Engineer: A glutamine on a helix of our target, an alkylated DNA repair dioxygenase from Cyanophyceae, meets both CDR1 and CDR2 of the starting nanobody.

The target: MPSGKLFNCQMTSCGELGWISDIKGYRYSETHPNGKSWIPMPEMINNLAKDLASQIGESAYHPQTCLINYYQKGGKLGLHQDNSEKNLKPAIISISLGDDAIFLMGGNKRNFPTQEILLKSGDILILHGNSRLAFHGIKKIIPGTSSLLRNGGRLNLTIRQVY

The starting binder: QVQLQESGGGLEQAGDSLRLSCAASGLTSSNYLSGWFRQAPGKEREFVAYIFSKGGRTYYTNSVKGRFTISRDNAKNTVYLQMNSLKPEDTAVYYCARLNLDSSMINLRDLDYWGQGTQVTVSS

The predicted pose of the binder on its target:
Amino acid sequence: MPSGKLFNCQMTSCGELGWISDIKGYRYSETHPNGKSWIPMPEMINNLAKDLASQIGESAYHPQTCLINYYQKGGKLGLHQDNSEKNLKPAIISISLGDDAIFLMGGNKRNFPTQEILLKSGDILILHGNSRLAFHGIKKIIPGTSSLLRNGGRLNLTIRQVY
Amino acid sequence: QVQLQESGGGLEQAGDSLRLSCAASGLTSSNYLSGWFRQAPGKEREFVAYIFSKGGRTYYTNSVKGRFTISRDNAKNTVYLQMNSLKPEDTAVYYCARLNLDSSMINLRDLDYWGQGTQVTVSS
């Protein structure tokens, strides 16, 4: 539910594709709504994702997008699935930066129980196989737990293959 | 049951070298991420180095790059950390850990199996 207007959470993308939400619905596009290409995915991020994916048996993993979420104090993100990709088999690789967050990890249906996982700056989560479509979210950000970001908050990078 | 045992810790002077070993038993998979972490007094445990059992890729935290080398001997189920040019800031309890990469959710900080730790103390 990436409607950042209602939840102290700003969103953008980088890479070959970016995620768009407008009156036409949710989709991935090669072109930003302003008519220009998305900012390229940093080479370090692309290479890290390919390395990690190859180690879990996804040697052909092609990082096409990196969704960037910035959470300020009071920021949260409700339980959701990452199911907008045309190919739902490739892993999702999530990198946490900045302040700590309480991550919610559920099952493949919204009403399944969730567990809380503390994510700290530098943490990497990979969802693949049976967990690829698990509901997940951010319960809250724990302010002041990192000095990495000048203005505080938490930055999350979610790398995906779309096609 | 997977068990990990560190060895090789001790008291060293700044600039010295030390080699840590982590022997594993009871492994149930051939696809592990192995790592070294460390925890200084009053600080949280931090990542030091990773090595993958397949392909042998390695990763290091910035403060140890060029000084520490992680390696493995898969036949002996042992992972090593060669620590050169030791600094007082390297003083910590060092833990080895392993993560089974066949799991569907992987958390690179919260690995599945941990050793009991070995103390490394570096005096100036």

Numbering is sequential along each chain, with no antibody scheme. How does the binder sit?

Analyst: Every structure and outcome here is a computed prediction, untested by experiment. That glutamine is target Q55, contacted by binder N31, F52 and K54. Nearby, CDR3 pairs its backbone with target I124, I126 and H128, along a strand and the loop after it. Each variant is built on the best design so far, the reference, and compared with it.

Engineer: Take S103→A with R109→Q, both in CDR3. What happens?

Analyst: The backbone of S103 hydrogen-bonds to target H128. R109 forms a salt bridge with target D123, lies against K120 and bonds to the backbone of L118. The pair is predicted to impair binding severely. The binder can no longer be placed reliably, so there are no new contacts to read, and neither change can be blamed alone.

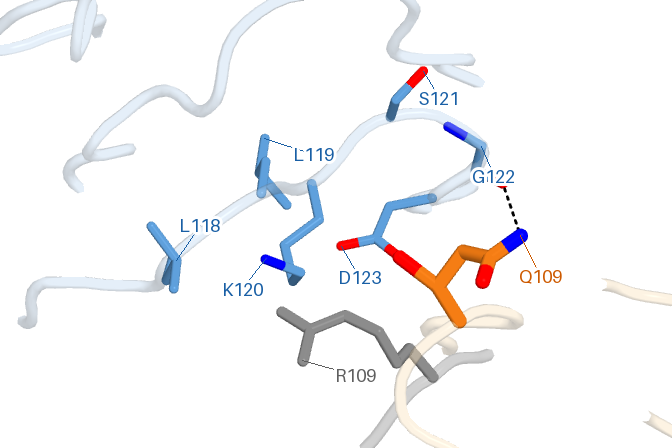
Binder R109→Q is shown beside target L118 through D123, with the old side chain gray, the new one orange and target residues blue. In every panel, a dashed line is a polar contact in that particular model; the text counts only contacts that most of the models share.

Engineer: In CDR2, K54 bonds through its backbone to target Q55. What about K54→T?

Analyst: It is predicted to destabilize the complex greatly, leaving the binder's position uncertain. Threonine has the same backbone groups, so the contact doesn't explain this. Its branched side chain may favor another loop shape.

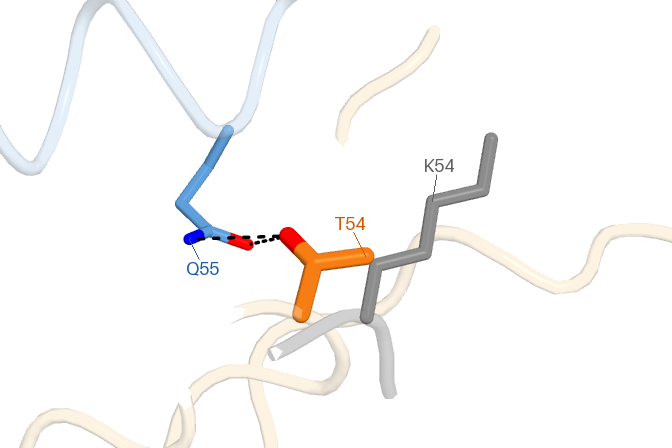
Binder K54→T is shown with target Q55.

Engineer: And R57→S with R109→A?

Analyst: R57, in CDR2, rests against target D51 and forms a salt bridge with it, as R109 does with target D123. This variant underperforms badly in silico, with no dependable binding arrangement. Shortening both side chains may remove too much contact, but that doesn't show that either charge is needed.

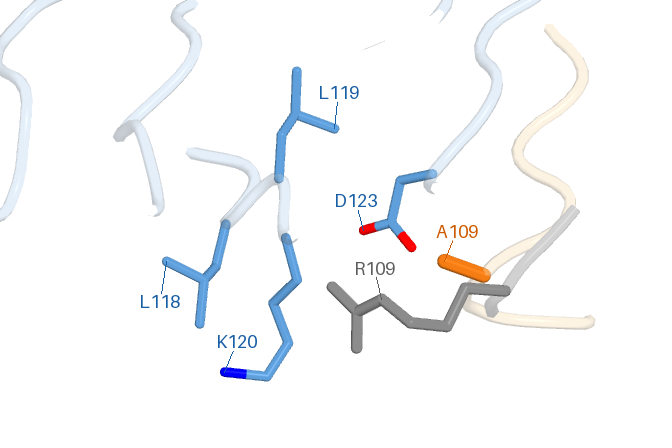
Binder R109→A is shown near target L118, K120 and D123.

Engineer: Suppose R57→L, facing target D51, comes with N107→L in CDR3, where the asparagine touches target L125.

Analyst: Together they are predicted to improve binding, and this becomes the reference. L57 still lies against target D51, without a salt bridge, while L107 meets target L119 and D123. Leucine plausibly suits the nonpolar surface around target L119, though the credit can't be divided between the changes.

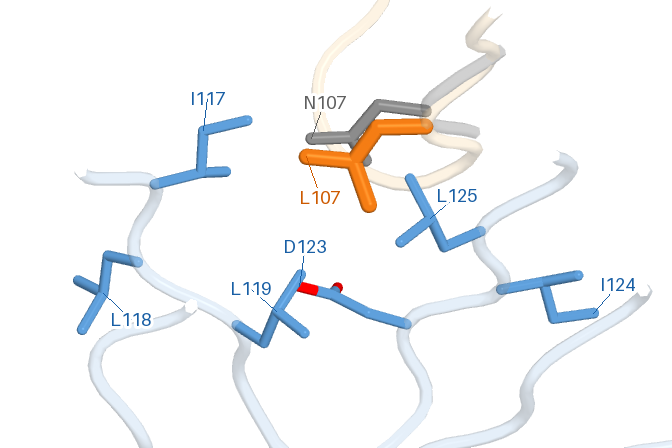
Binder N107→L is shown among target L119, D123 and L125.

Engineer: What follows from L57→P with M105→V?

Analyst: L57 touches target D51, and binder M105, in CDR3, sits in a hydrophobic patch formed by the target's own M105, I117, L125 and L127. The combination is predicted to weaken binding. Valine keeps only target M105 and L127, and proline hardly reaches D51. Binder K54, Y59 and L108 lose contacts along the helix, despite gains elsewhere. Proline may distort CDR2, valine may underfill the patch, or both.

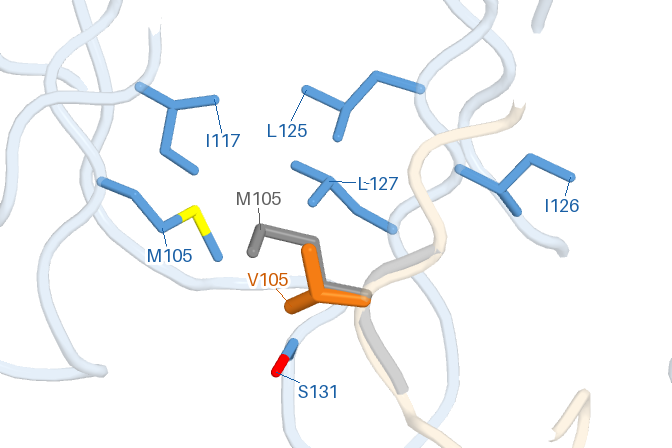
Binder M105→V is shown against target M105, I117, L125 and L127.

Engineer: S104 in CDR3 pairs backbones with target H128, touches N130 and hydrogen-bonds to S131. How does S104→N fare?

Analyst: That change is predicted to be harmful. Asparagine keeps the backbone pairing but leaves target S131, touching G129 and bonding to the backbone of N130. It may fit this loop less snugly.

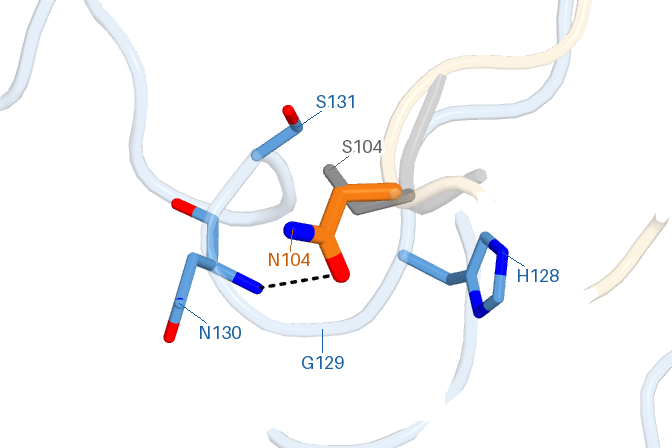
Binder S104→N is shown beside target H128 through S131.

Engineer: What about L101→P with I106→F, also in CDR3?

Analyst: L101 only grazes target Q55 and I56, and I106 pairs backbones with target I126. Predicted binding is about the same, so the reference stays. Phenylalanine keeps the pairing and rests against target I56 and I126, while proline remains peripheral. Binder L33 gains a hydrogen bond to target Q55 as N31 and K54 lose theirs, so gains and losses may cancel.

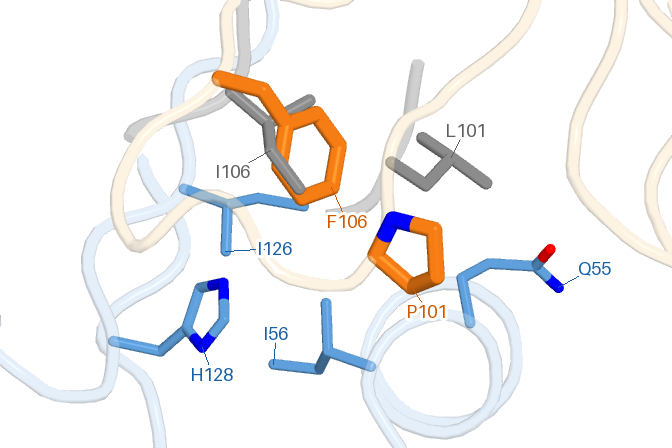
Binder I106→F and L101→P are shown with target Q55, I56, I126 and H128.

Engineer: L111 in CDR3 has no lasting contact with the target. What does L111→M do?

Analyst: It is predicted to stabilize the complex and is carried forward. Methionine makes no consistent target contact either, and binder L108 loses its contact with target L52, so the contacts don't explain the gain. An effect on how CDR3 is supported is possible.

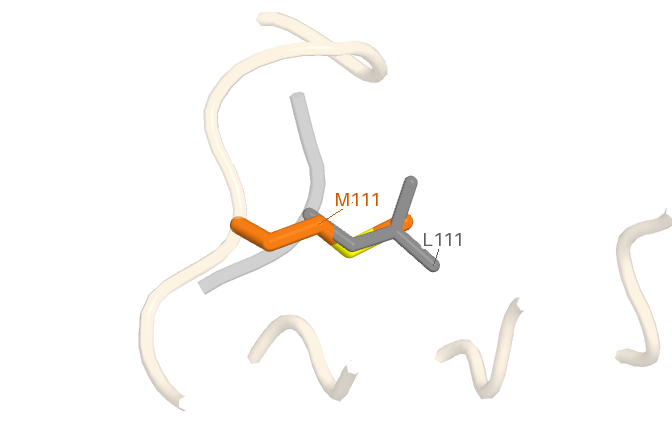
Binder L111→M is shown, with no target residue close enough to draw.

Engineer: Consider Y59→V with I106→D. Y59, in CDR2, lies against target L48, and I106 has its backbone bond to target I126.

Analyst: The pair is predicted to weaken binding sharply. Valine scarcely reaches target L48. Aspartate keeps the backbone bond and adds a hydrogen bond to target H128, and binder L57 picks up target L52. Placing a charge near nonpolar target I56 and I126 probably costs favorable interactions with water, though losing the tyrosine ring could matter as much.

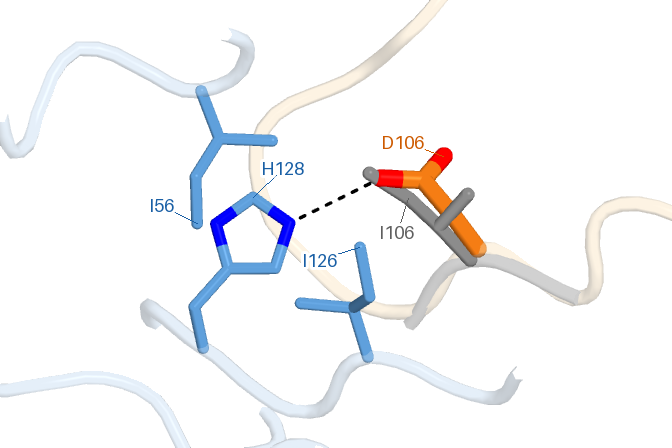
Binder I106→D is shown near target I56, I126 and H128.

Engineer: And N31→S in CDR1, together with S103→H?

Analyst: N31 bonds to the backbone of target Q55, and S103 uses its own backbone to bond to target H128. These changes are predicted to be harmless but bring no gain, so they aren't kept. Both bonds survive, although binder S104 loses touch with target G129. Serine's hydroxyl can apparently stand in for the amide, and the bond at 103 doesn't use the side chain.

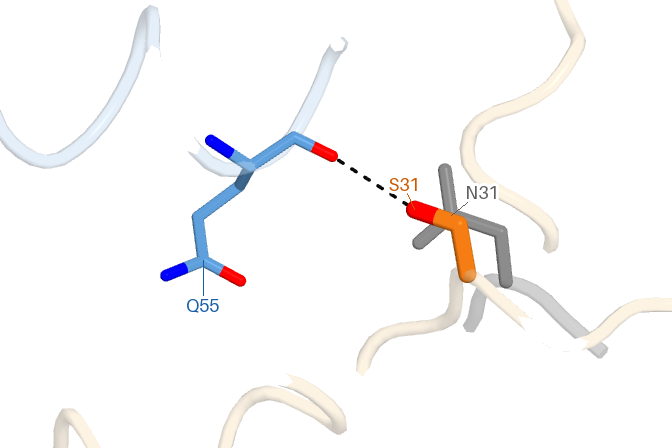
Binder N31→S is shown with target Q55.

Engineer: In this reference, S104 lies along target G129 to S131 and bonds to H128 and S131. What of S104→D?

Analyst: In silico it performs about like the reference, which stands. Aspartate keeps the H128 pairing and trades the S131 hydrogen bond for one to the backbone of target N130. Unlike asparagine, it stays against the whole stretch from H128 to S131, suggesting that fit matters more than that particular bond.

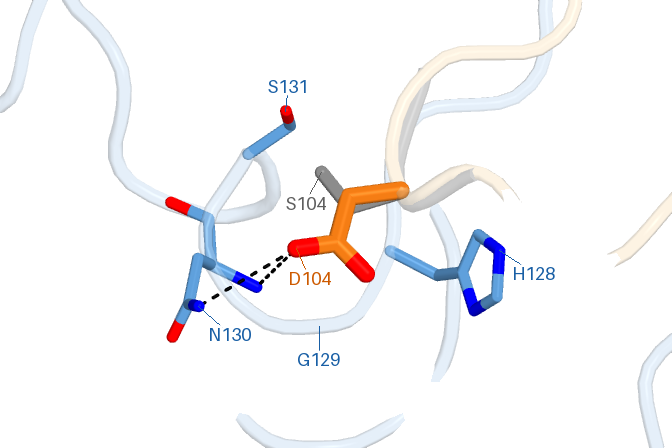
Binder S104→D is shown beside target H128 through S131.

Engineer: How about N31→T with I106→V? The old residues bond to the backbones of target Q55 and I126, respectively.

Analyst: This variant underperforms in silico. Valine preserves the backbone pairing, but threonine loses the bond to Q55 and only brushes it. That loss is a plausible cause, although the smaller side chain at 106 may contribute.

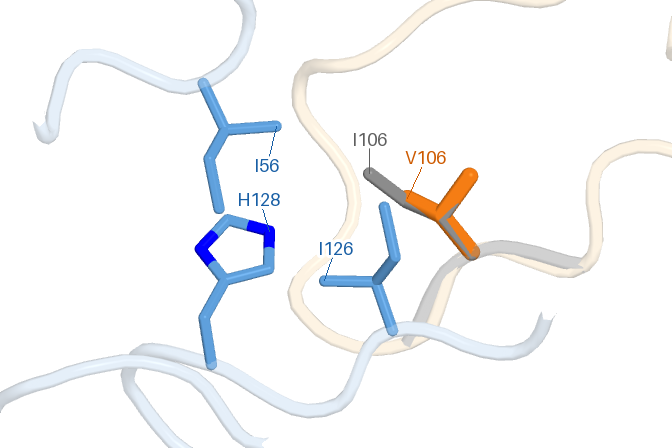
Binder I106→V is shown near target I56, I126 and H128.

Engineer: Neither S34 in CDR1 nor G55 in CDR2 consistently touches the target. What happens with S34→M and G55→D?

Analyst: They are predicted to strengthen binding, and both enter the reference. D55 hydrogen-bonds to target Q55, while binder K54 exchanges its backbone bond to Q55 for a bond to the backbone of target S54. A carboxylate is a good partner for a glutamine amide, which may explain the gain, but M34 could also help from within the binder.

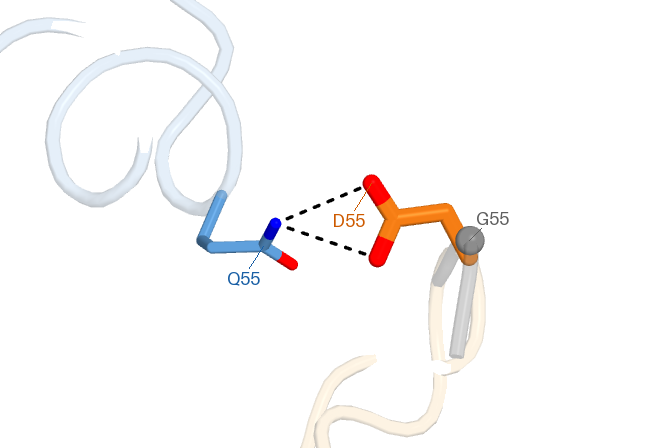
Binder G55→D is shown with target Q55.

Engineer: R109 still engages target L118, K120 and D123. What does R109→H do alone?

Analyst: It is predicted to leave binding roughly unchanged, and the reference keeps arginine. Histidine only skims target G122 and D123, losing the salt bridge and the L118 bond, while binder L107 gains contact with target L125. The bridge appears dispensable here, so its loss alone may not explain the earlier variants that replaced R109.

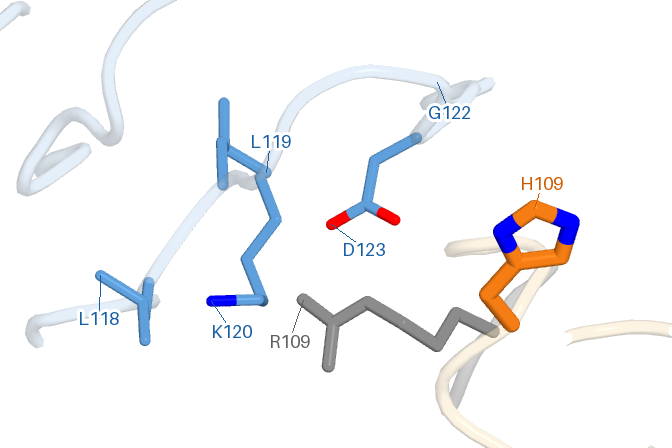
Binder R109→H is shown near target L118, K120, G122 and D123.

Engineer: And binder M105→I, in the patch of target M105, I117, L125 and L127?

Analyst: The change is predicted to be harmless, with no advantage, so methionine stays. Isoleucine holds target M105 and L127, gives up I117 and L125, and reaches S131. Valine lost those same contacts, which hints that the accompanying proline contributed to that variant's decline.

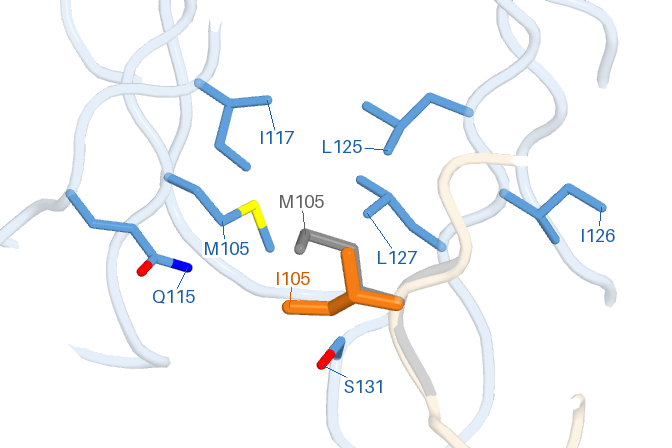
Binder M105→I is shown among target M105, I117, L125, L127 and S131.

Engineer: Which design comes out best overall?

Analyst: The one carrying S34→M, G55→D, R57→L, N107→L and L111→M, which far outperforms the start in silico and has a confidently predicted interface.

Its sequence: QVQLQESGGGLEQAGDSLRLSCAASGLTSSNYLMGWFRQAPGKEREFVAYIFSKDGLTYYTNSVKGRFTISRDNAKNTVYLQMNSLKPEDTAVYYCARLNLDSSMILLRDMDYWGQGTQVTVSS

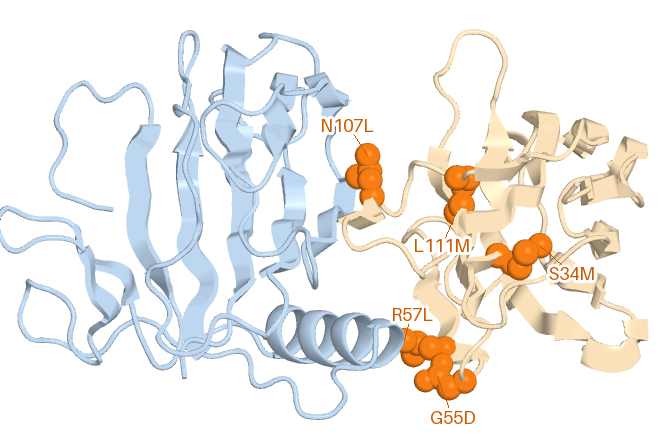
The whole final complex is shown with the target pale blue, the binder pale orange and the side chains that differ from the start as orange spheres.

Engineer: So what does this target want from a binder?

Analyst: The predictions favor a CDR3 whose positions 104, 106 and 108 pair backbones with target H128, I126 and I124. Its central side chains are nonpolar: methionine or isoleucine at 105, isoleucine or perhaps phenylalanine at 106, and leucines at 107 and 108. Serine or aspartate at 104 fits the target loop, and methionine at 111 is predicted to help indirectly. Binder R109 and framework E44 form salt bridges with target D123 and K120, though histidine also serves at 109.

Along the helix, the predictions favor hydrogen-bonding partners for target Q55, with asparagine or serine at binder 31 and aspartate at 55. Binder F52, L57 and Y59 cover the neighboring surface, and lysine stays at 54.

They disfavor threonine at 54 and asparagine at 104, each seen alone. The other warnings come from pairs: aspartate at 106 with valine at 59, proline at 57 with valine at 105, threonine at 31 with valine at 106, alanine at 103 with glutamine at 109, and small residues at both 57 and 109.